# Designing a minibinder for the helical face of PSF3

The surface this binder covers is built mostly from helices, with aromatic and aliphatic side chains lying between polar and charged ones. It belongs to PSF3, a protein of the GINS DNA replication complex, here from Cantharellales fungi. A computational model predicts each interface and judges each change in binding, so neither structures nor outcomes are measured.

Target sequence: MDNDYWSIEGIYAQSQKIDCTFLTDVPNLGHLDGGDEPNIAAQTKMQLPFWLAGPLIINGHADPWVPQPFRLRVQKALNAEPKSVKLSQLVGTGGSWYNFGSQCSDLWSIISPDEPFSHELAEVLQKAFRSRMVELVDQAQNFGTGSGGDAAGNEFREGLESTERELFLLVQKSAQQAKQWAESTEKR

Starting binder, 66 residues: MPSILSKLSPEQLKKFNRYGDELWRLLQKYFSAKAKGDDEEAEKTFKEFYEQIKKIFKFLPKAIAN

Computed backbone of the complex, before any changes:
Amino acid sequence: MDNDYWSIEGIYAQSQKIDCTFLTDVPNLGHLDGGDEPNIAAQTKMQLPFWLAGPLIINGHADPWVPQPFRLRVQKALNAEPKSVKLSQLVGTGGSWYNFGSQCSDLWSIISPDEPFSHELAEVLQKAFRSRMVELVDQAQNFGTGSGGDAAGNEFREGLESTERELFLLVQKSAQQAKQWAESTEKR
Amino acid sequence: MPSILSKLSPEQLKKFNRYGDELWRLLQKYFSAKAKGDDEEAEKTFKEFYEQIKKIFKFLPKAIAN
Repeated sequence: MDNDYWSIEGIYAQSQKIDCTFLTDVPNLGHLDGGDEPNIAAQTKMQLPFWLAGPLIINGHADPWVPQPFRLRVQKALNAEPKSVKLSQLVGTGGSWYNFGSQCSDLWSIISPDEPFSHELAEVLQKAFRSRMVELVDQAQNFGTGSGGDAAGNEFREGLESTERELFLLVQKSAQQAKQWAESTEKR
Repeated sequence: MPSILSKLSPEQLKKFNRYGDELWRLLQKYFSAKAKGDDEEAEKTFKEFYEQIKKIFKFLPKAIAN
């Protein structure tokens, strides 16, 4: 079986950090912030990896802050010009904006079910994906022919986060296989 | 080479967007499987994702020819 599905990004949504404020004293976790404290005092702010933060938040030990990649400024930018937003810069090397956002949407649906944020984020994620996929497919099928090499096209590709980069490669592969099949049929 | 998507009719573009919605659904399923550590479900979902991409490239040449 091919080991290249989602290559590096398969690790990274779980490694993404989320800002939390602790609601209770938490024993034996003070080392998570790099300090020497054995315990975490209530009202301490700390960035936690998402895989740890989730259980702490759900069990009432911490309050999360909306991560910067999903704050209102980013949502408004995506509504205005989805193709121009550099999603890769929001989540860093190897990060998946879509995966991290989906995890945040799920978390907020649990902890704040009466608030619209979870639903609004889910819609922003899907709308951004659909809108950017149009341009992504167009560029991926033309990559290497010179048509996708203008400055605007290069900036779009540089702004692709890890899920989109893997999709780009899969689209290129599929487009090449379709061309080879069509050319083989026409040789008859 | 001209953009293949600029040649689609409104009806064909709507069908293209439905492929996008299905890809999004599969991504959500994949993300959920990875979060659970369910590697078998993740692999199955990735195969479905790749098959959906292949359908796009079987659709696009035919849509242009019409």

The binder's first helix runs across the target's Tyr98, Phe129 and Arg130, and its second lies along the target's Leu167, Leu170 and Val171. Its N-terminal loop reaches the target's Asp138. Each variant is made from, and compared with, the best design so far, called the template. All substitutions are in the binder.

## Contacts along the two binder helices

Binder Gly20 only grazes the target's Phe129 and Met133, while binder Leu27 rests against the target's Phe129 and Thr163. What does G20Y+L27H do?

Result: Predicted affinity falls sharply, and the template stays. The model finds no reliable placement for this variant. Tyrosine may need room that glycine does not, and histidine brings polar atoms to a largely nonpolar contact. Either could be responsible.

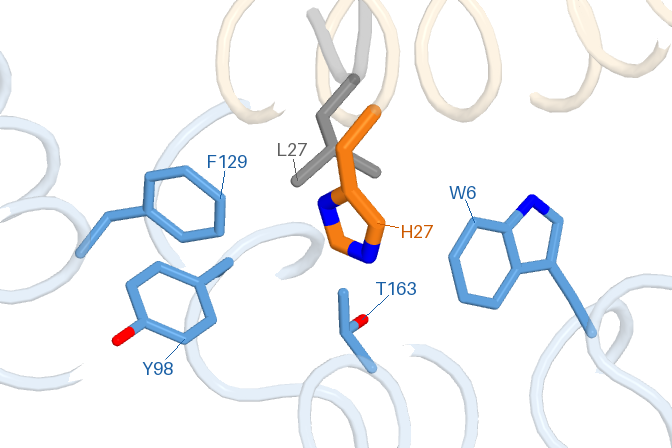
L27H is overlaid on the template's pose near target Trp6, Tyr98, Phe129 and Thr163, with the old side chain gray, the new one orange and target residues blue. Here and below, any dashes link polar atoms that lie close in one sampled model; only those that persist from model to model count as bonds in the text.

On the second helix, binder Lys54 brushes the target's Ser174, and binder Phe57 sits against the target's Gln141, Val171, Ser174 and Ala175. How does K54Q+F57M compare?

Result: The variant is predicted to bind much more tightly and becomes the template. Met57 keeps the contacts with target Val171, Ser174 and Ala175, while Gln54 lightly touches target Ser174 and Gln177. A flexible methionine may fit between the target's side chains better than a rigid ring. The contacts change too little to explain so large a gain, however, and neither substitution is tested alone.

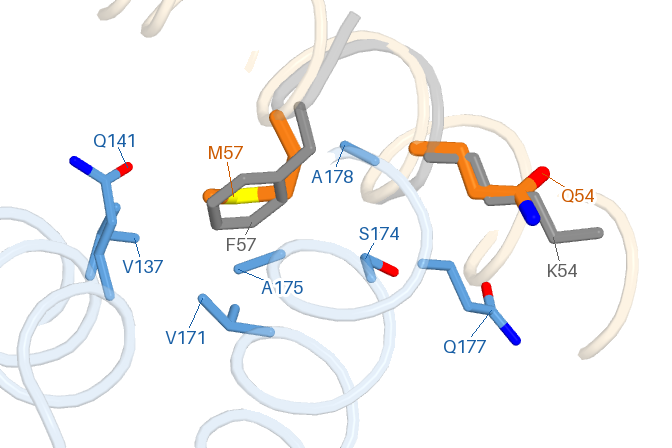
K54Q+F57M is shown with target Gln141, Val171, Ser174, Ala175 and Gln177.

Binder Leu23 leans on the target's Phe129, and binder Tyr30 on the target's Trp6. What happens when L23R+Y30E puts charges at both positions?

Result: The variant ranks far worse, with no dependable binding pose, and is dropped. Charged groups are costly to remove from water, and these nonpolar neighbors probably offer little in return. The share of each substitution is unknown.

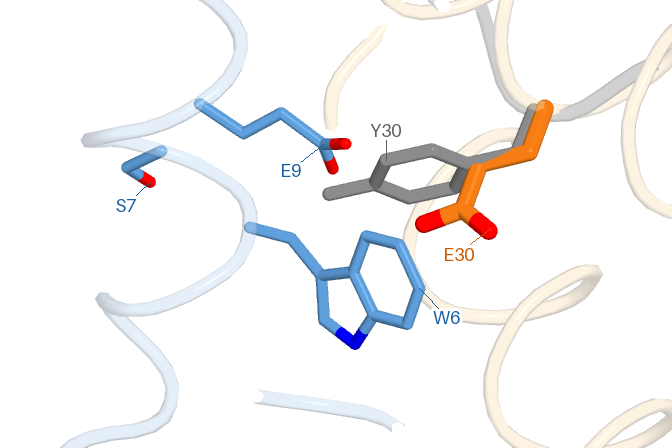
Y30E is overlaid on the template's pose beside target Trp6, Ser7 and Glu9.

## Binder position 24 and the patch around target Tyr98

Binder Trp24 lies against the target's Tyr98, Leu125, Gln126 and Phe129. What follows from W24N, which puts a small amide there?

Result: Predicted affinity decreases greatly, and the model cannot settle on a pose. Trp24 stays. As a lone substitution, this ties the loss to position 24, where asparagine is probably too short and polar to cover the patch.

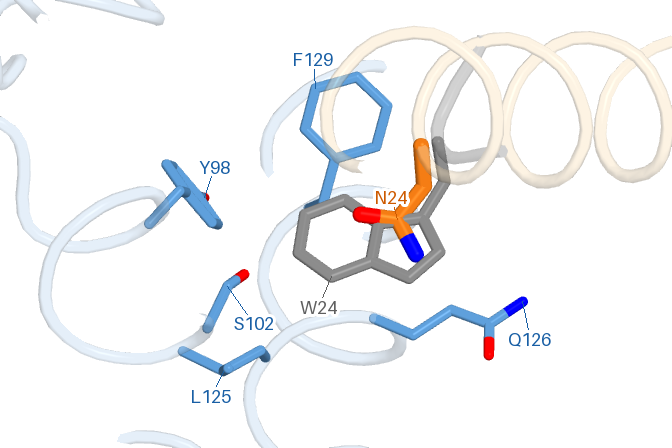
W24N is overlaid on the template's pose among target Tyr98, Leu125, Gln126 and Phe129.

Histidine, like tryptophan, has an aromatic ring bearing nitrogen. How does W24H fare against the same target residues?

Result: This variant is also predicted to bind far more weakly, again without a convincing pose, and is set aside. Aromatic character alone seems insufficient. The likely requirement is the broad nonpolar surface of tryptophan's fused rings.

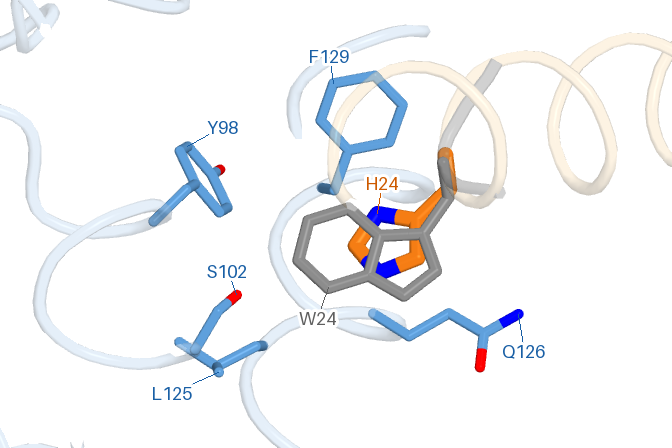
W24H is overlaid on the template's pose among target Tyr98, Leu125, Gln126 and Phe129.

## The face around target Leu170

In the template, binder Phe46 contacts the target's Tyr5, Trp6 and Leu170, and binder Phe49 contacts the target's Trp6, Leu167 and Leu170. What is the effect of F46W+F49M?

Result: Predicted affinity falls, so the template is kept. Trp46 meets target Glu166 and Leu170, but Met49 only skims target Leu167. The first helix also loses packing against the target's Trp6, Arg130 and Met133. Thinner coverage at position 49 is a plausible cause, though the larger ring at 46 could also disturb the fit.

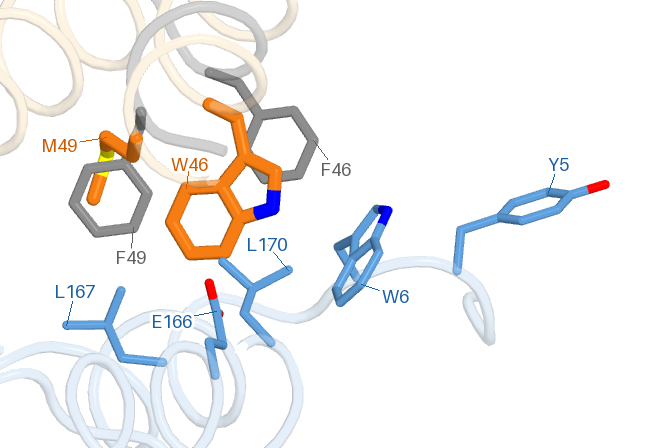
F46W+F49M is shown with target Tyr5, Trp6, Glu166, Leu167 and Leu170.

Binder Tyr30 rests on the target's Trp6, and binder Tyr50 on the target's Leu170 and Lys173. Where does Y30H+Y50W lead?

Result: The variant ranks much worse and is not kept. His30 has no lasting target contact, Trp50 lies against target Leu170, Val171 and Ser174, and the binder shifts. Some contacts appear, such as binder Phe49 with target Phe129, while others vanish, such as binder Phe16 with target Met133. The bulky tryptophan may displace the binder, or the smaller ring at 30 may leave it less supported.

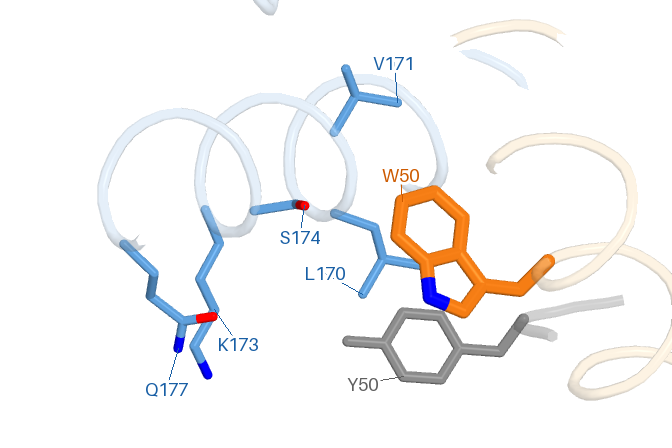
Y50W is shown with target Leu170, Val171, Lys173 and Ser174.

## The N-terminal loop and the helix faces

The backbone of binder Ile4 forms a hydrogen bond with the target's Asp138. Binder Asn17 both hydrogen-bonds to and lies against the target's Arg130. What does I4V+N17R change?

Result: The variant is predicted to bind more weakly, and the template stands. Val4 makes only glancing contact with target Asp138 and Gln141. Arg17 still touches target Arg130, but brings a positive charge close to it, and binder Asp21 loses its packing there. Repulsion is a reasonable suspect, although the pair does not isolate it.

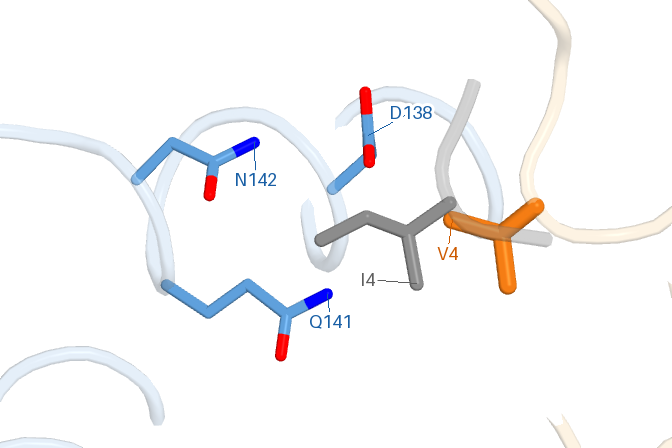
I4V is shown beside target Asp138, Gln141 and Asn142.

Binder Phe31 covers the target's Tyr98 and Asn99, while binder Ala35 just reaches the target's Gln14. How does F31L+A35S turn out?

Result: Predicted affinity drops steeply, no trustworthy pose emerges, and the variant is discarded. Leucine is hydrophobic but lacks the flat ring that may suit target Tyr98. Serine, which favors helices less than alanine does, could also contribute.

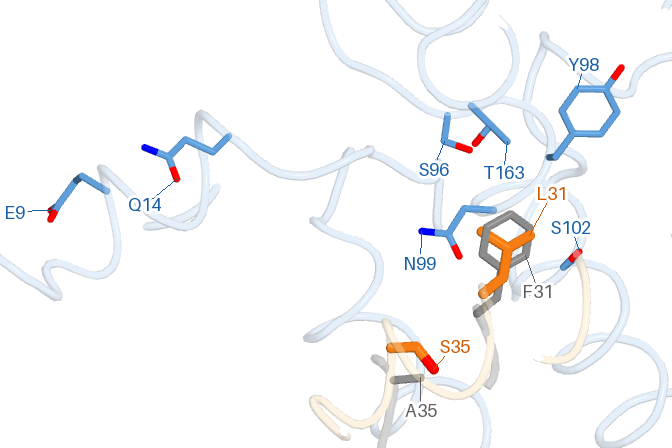
F31L+A35S is shown with target Gln14, Tyr98, Asn99 and Thr163.

Binder Asp21 forms a salt bridge with the target's Arg130, and binder Trp24 spans the target's Tyr98, Leu125, Gln126 and Phe129. What comes of D21K+W24Y?

Result: The variant ranks far below the template, which remains in place, and its pose is uncertain. Lysine would turn an attraction to target Arg130 into a repulsion. Tyrosine, like the other replacements at 24, is smaller than tryptophan. Either could explain the loss, so tyrosine's own effect remains open.

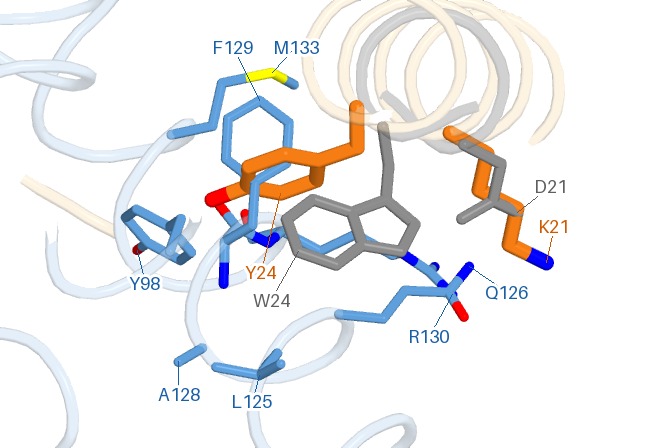
D21K+W24Y is overlaid on the template's pose near target Tyr98, Leu125, Gln126, Phe129 and Arg130.

Binder Tyr50 touches the target's Leu170 and Lys173, and binder Ile53 nestles against the target's Leu167, Leu170 and Val171. What difference does Y50F+I53L make?

Result: Predicted affinity is about the same, and the template is retained. Phe50 now meets target Ser174, and Leu53 meets target Val171. Binder Phe49 leaves target Leu170, but binder Leu23 and Ile56 gain contact with target Met133. Nonpolar side chains of similar size appear to redistribute the packing at little net cost.

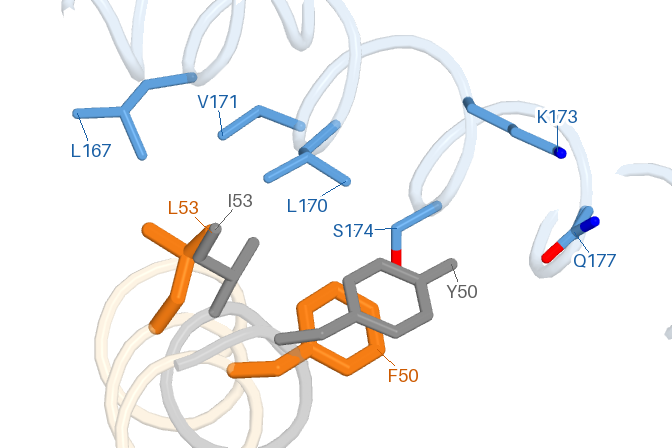
Y50F+I53L is shown with target Leu167, Leu170, Val171, Lys173 and Ser174.

Binder Leu5 lies on the target's Val134, and binder Gln28 forms a hydrogen bond with the target's Ser102. How does the interface respond to L5A+Q28M?

Result: The variant ranks about level with the template and is not carried forward. Ala5 has no persistent contact, while Met28 rests against target Ser102 in place of the hydrogen bond. Binder Ile4 picks up target Val137. The original contacts may contribute little, or gains and losses may cancel.

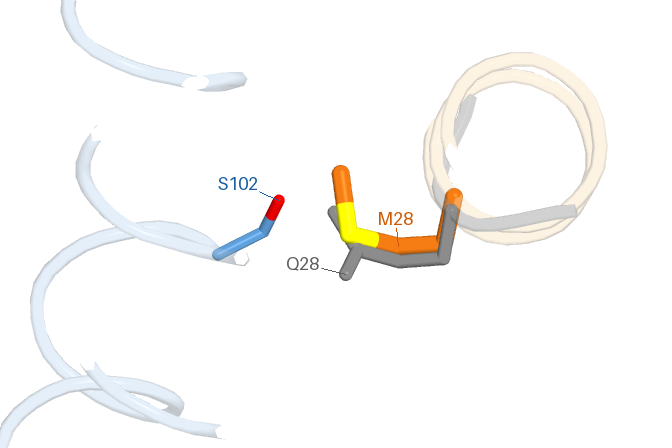
Q28M is shown next to target Ser102.

## The rim of the interface

Binder Ala35 makes only faint contact with the target's Gln14, and binder Lys62 has no regular partner on the target. What does A35N+K62I bring?

Result: Predicted affinity increases, and this variant becomes the template. Asn35 forms a hydrogen bond with target Asn99, and binder Phe31 gains target Thr163, although a few packing contacts elsewhere disappear. Ile62 has no consistent contact here. An amide that reaches a polar neighbor, as alanine and serine may be too short to do, is a plausible reason, but an indirect effect of Ile62 cannot be excluded.

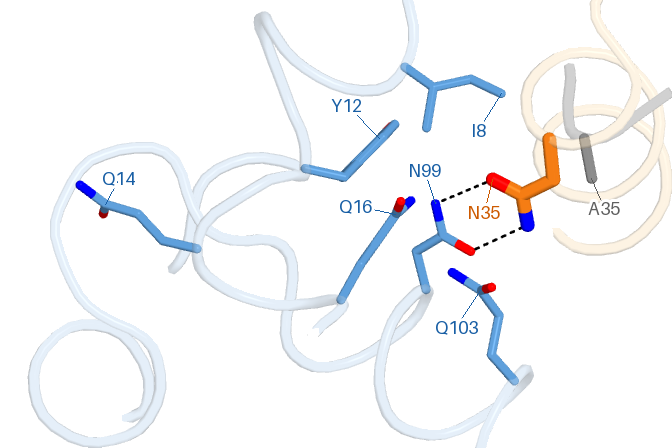
A35N is shown with target Gln14, Asn99 and Gln103.

Binder Pro61, in the second helix, has no stable contact with the target. What happens with P61I?

Result: The variant is predicted to bind more tightly and takes over as the template. Ile61 settles against target Ala178 and Lys179. Farther away, binder Ser3, Asn17 and Asp21 gain hydrogen bonds to target Asp138, Arg130 and Gln126, respectively. This substitution alone accounts for the gain, probably by extending the nonpolar contact. Replacing proline also restores a backbone NH, which may steady the helix.

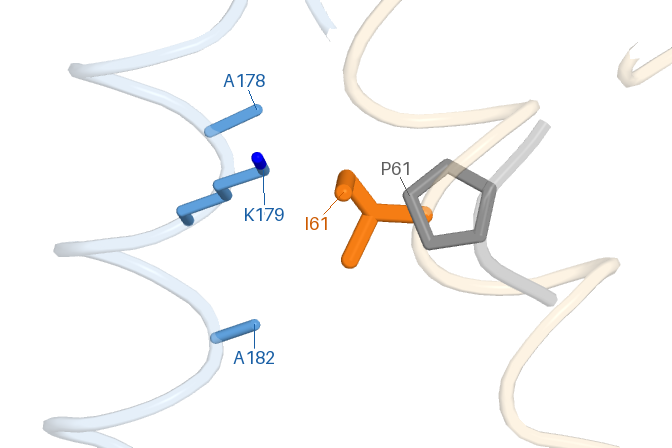
P61I is shown with target Ala178, Lys179 and Ala182.

In this template, binder Ile4 has its backbone hydrogen bond to the target's Asp138, and binder Phe46 touches the target's Leu170. How does I4V+F46A compare?

Result: Predicted affinity is essentially unchanged, and the template stays. Val4 keeps the backbone hydrogen bond and also presses against target Asp138, while Ala46 contacts target Ser7. A large ring at 46 seems dispensable in this setting. The tolerance of valine also suggests that Arg17 was the main problem in I4V+N17R, though the templates differ.

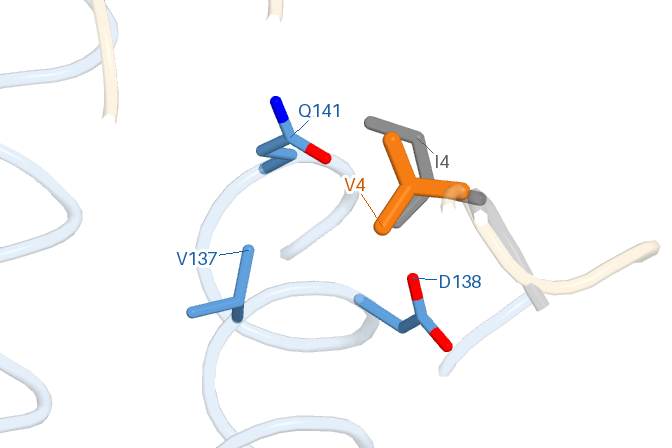
I4V is shown beside target Val137, Asp138 and Gln141.

## The assembled interface

The best design carries A35N+K54Q+F57M+P61I+K62I. It is predicted to bind far more tightly than the starting binder, and its interface is modelled with confidence.

Final binder: MPSILSKLSPEQLKKFNRYGDELWRLLQKYFSAKNKGDDEEAEKTFKEFYEQIQKIMKFLIIAIAN

In this complex, binder Gln54 hydrogen-bonds to target Gln177, and binder Met57 also reaches target Val137 and Gln141. Binder Lys58 and Ile62 both lie against target Trp181.

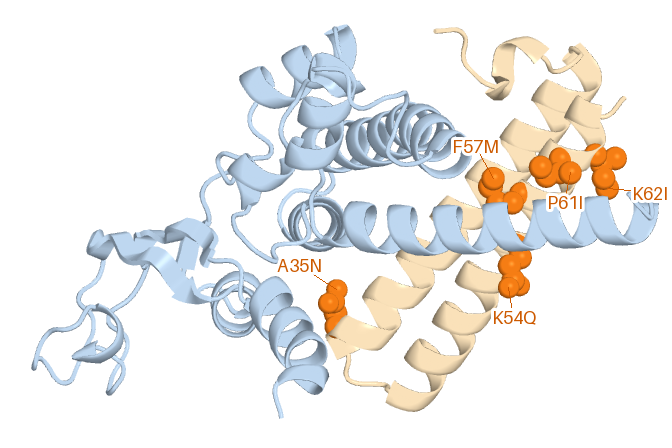
The whole final complex has the target in pale blue and the binder in pale orange, with side chains that differ from the start as orange spheres.

## What this target wants from a binder

On the first helix, the predictions most clearly favor tryptophan at binder position 24, against target Tyr98, Leu125, Gln126 and Phe129. Paired substitutions also support keeping Leu23, Leu27, Tyr30 and Phe31, with glycine at 20. Near target Arg130, the model prefers a neutral amide at binder position 17 and an acid at 21. Asparagine at 35 appears to suit target Asn99.

On the second helix, the predictions favor nonpolar coverage of target Leu167, Leu170 and Val171, with phenylalanine at 49, tyrosine or phenylalanine at 50, and isoleucine or leucine at 53. Methionine at 57 paired with glutamine at 54, and isoleucine at 61, are favored farther along. Binder positions 4, 5, 28 and 46 appear more tolerant of smaller or similarly sized side chains.

The predictions argue against shrinking Trp24 and against proline at 61. Less certainly, because those changes come in pairs, they disfavor polar or charged groups on the nonpolar contacts around target Phe129 and Trp6, positive charge beside target Arg130, and tryptophan at binder positions 46 and 50.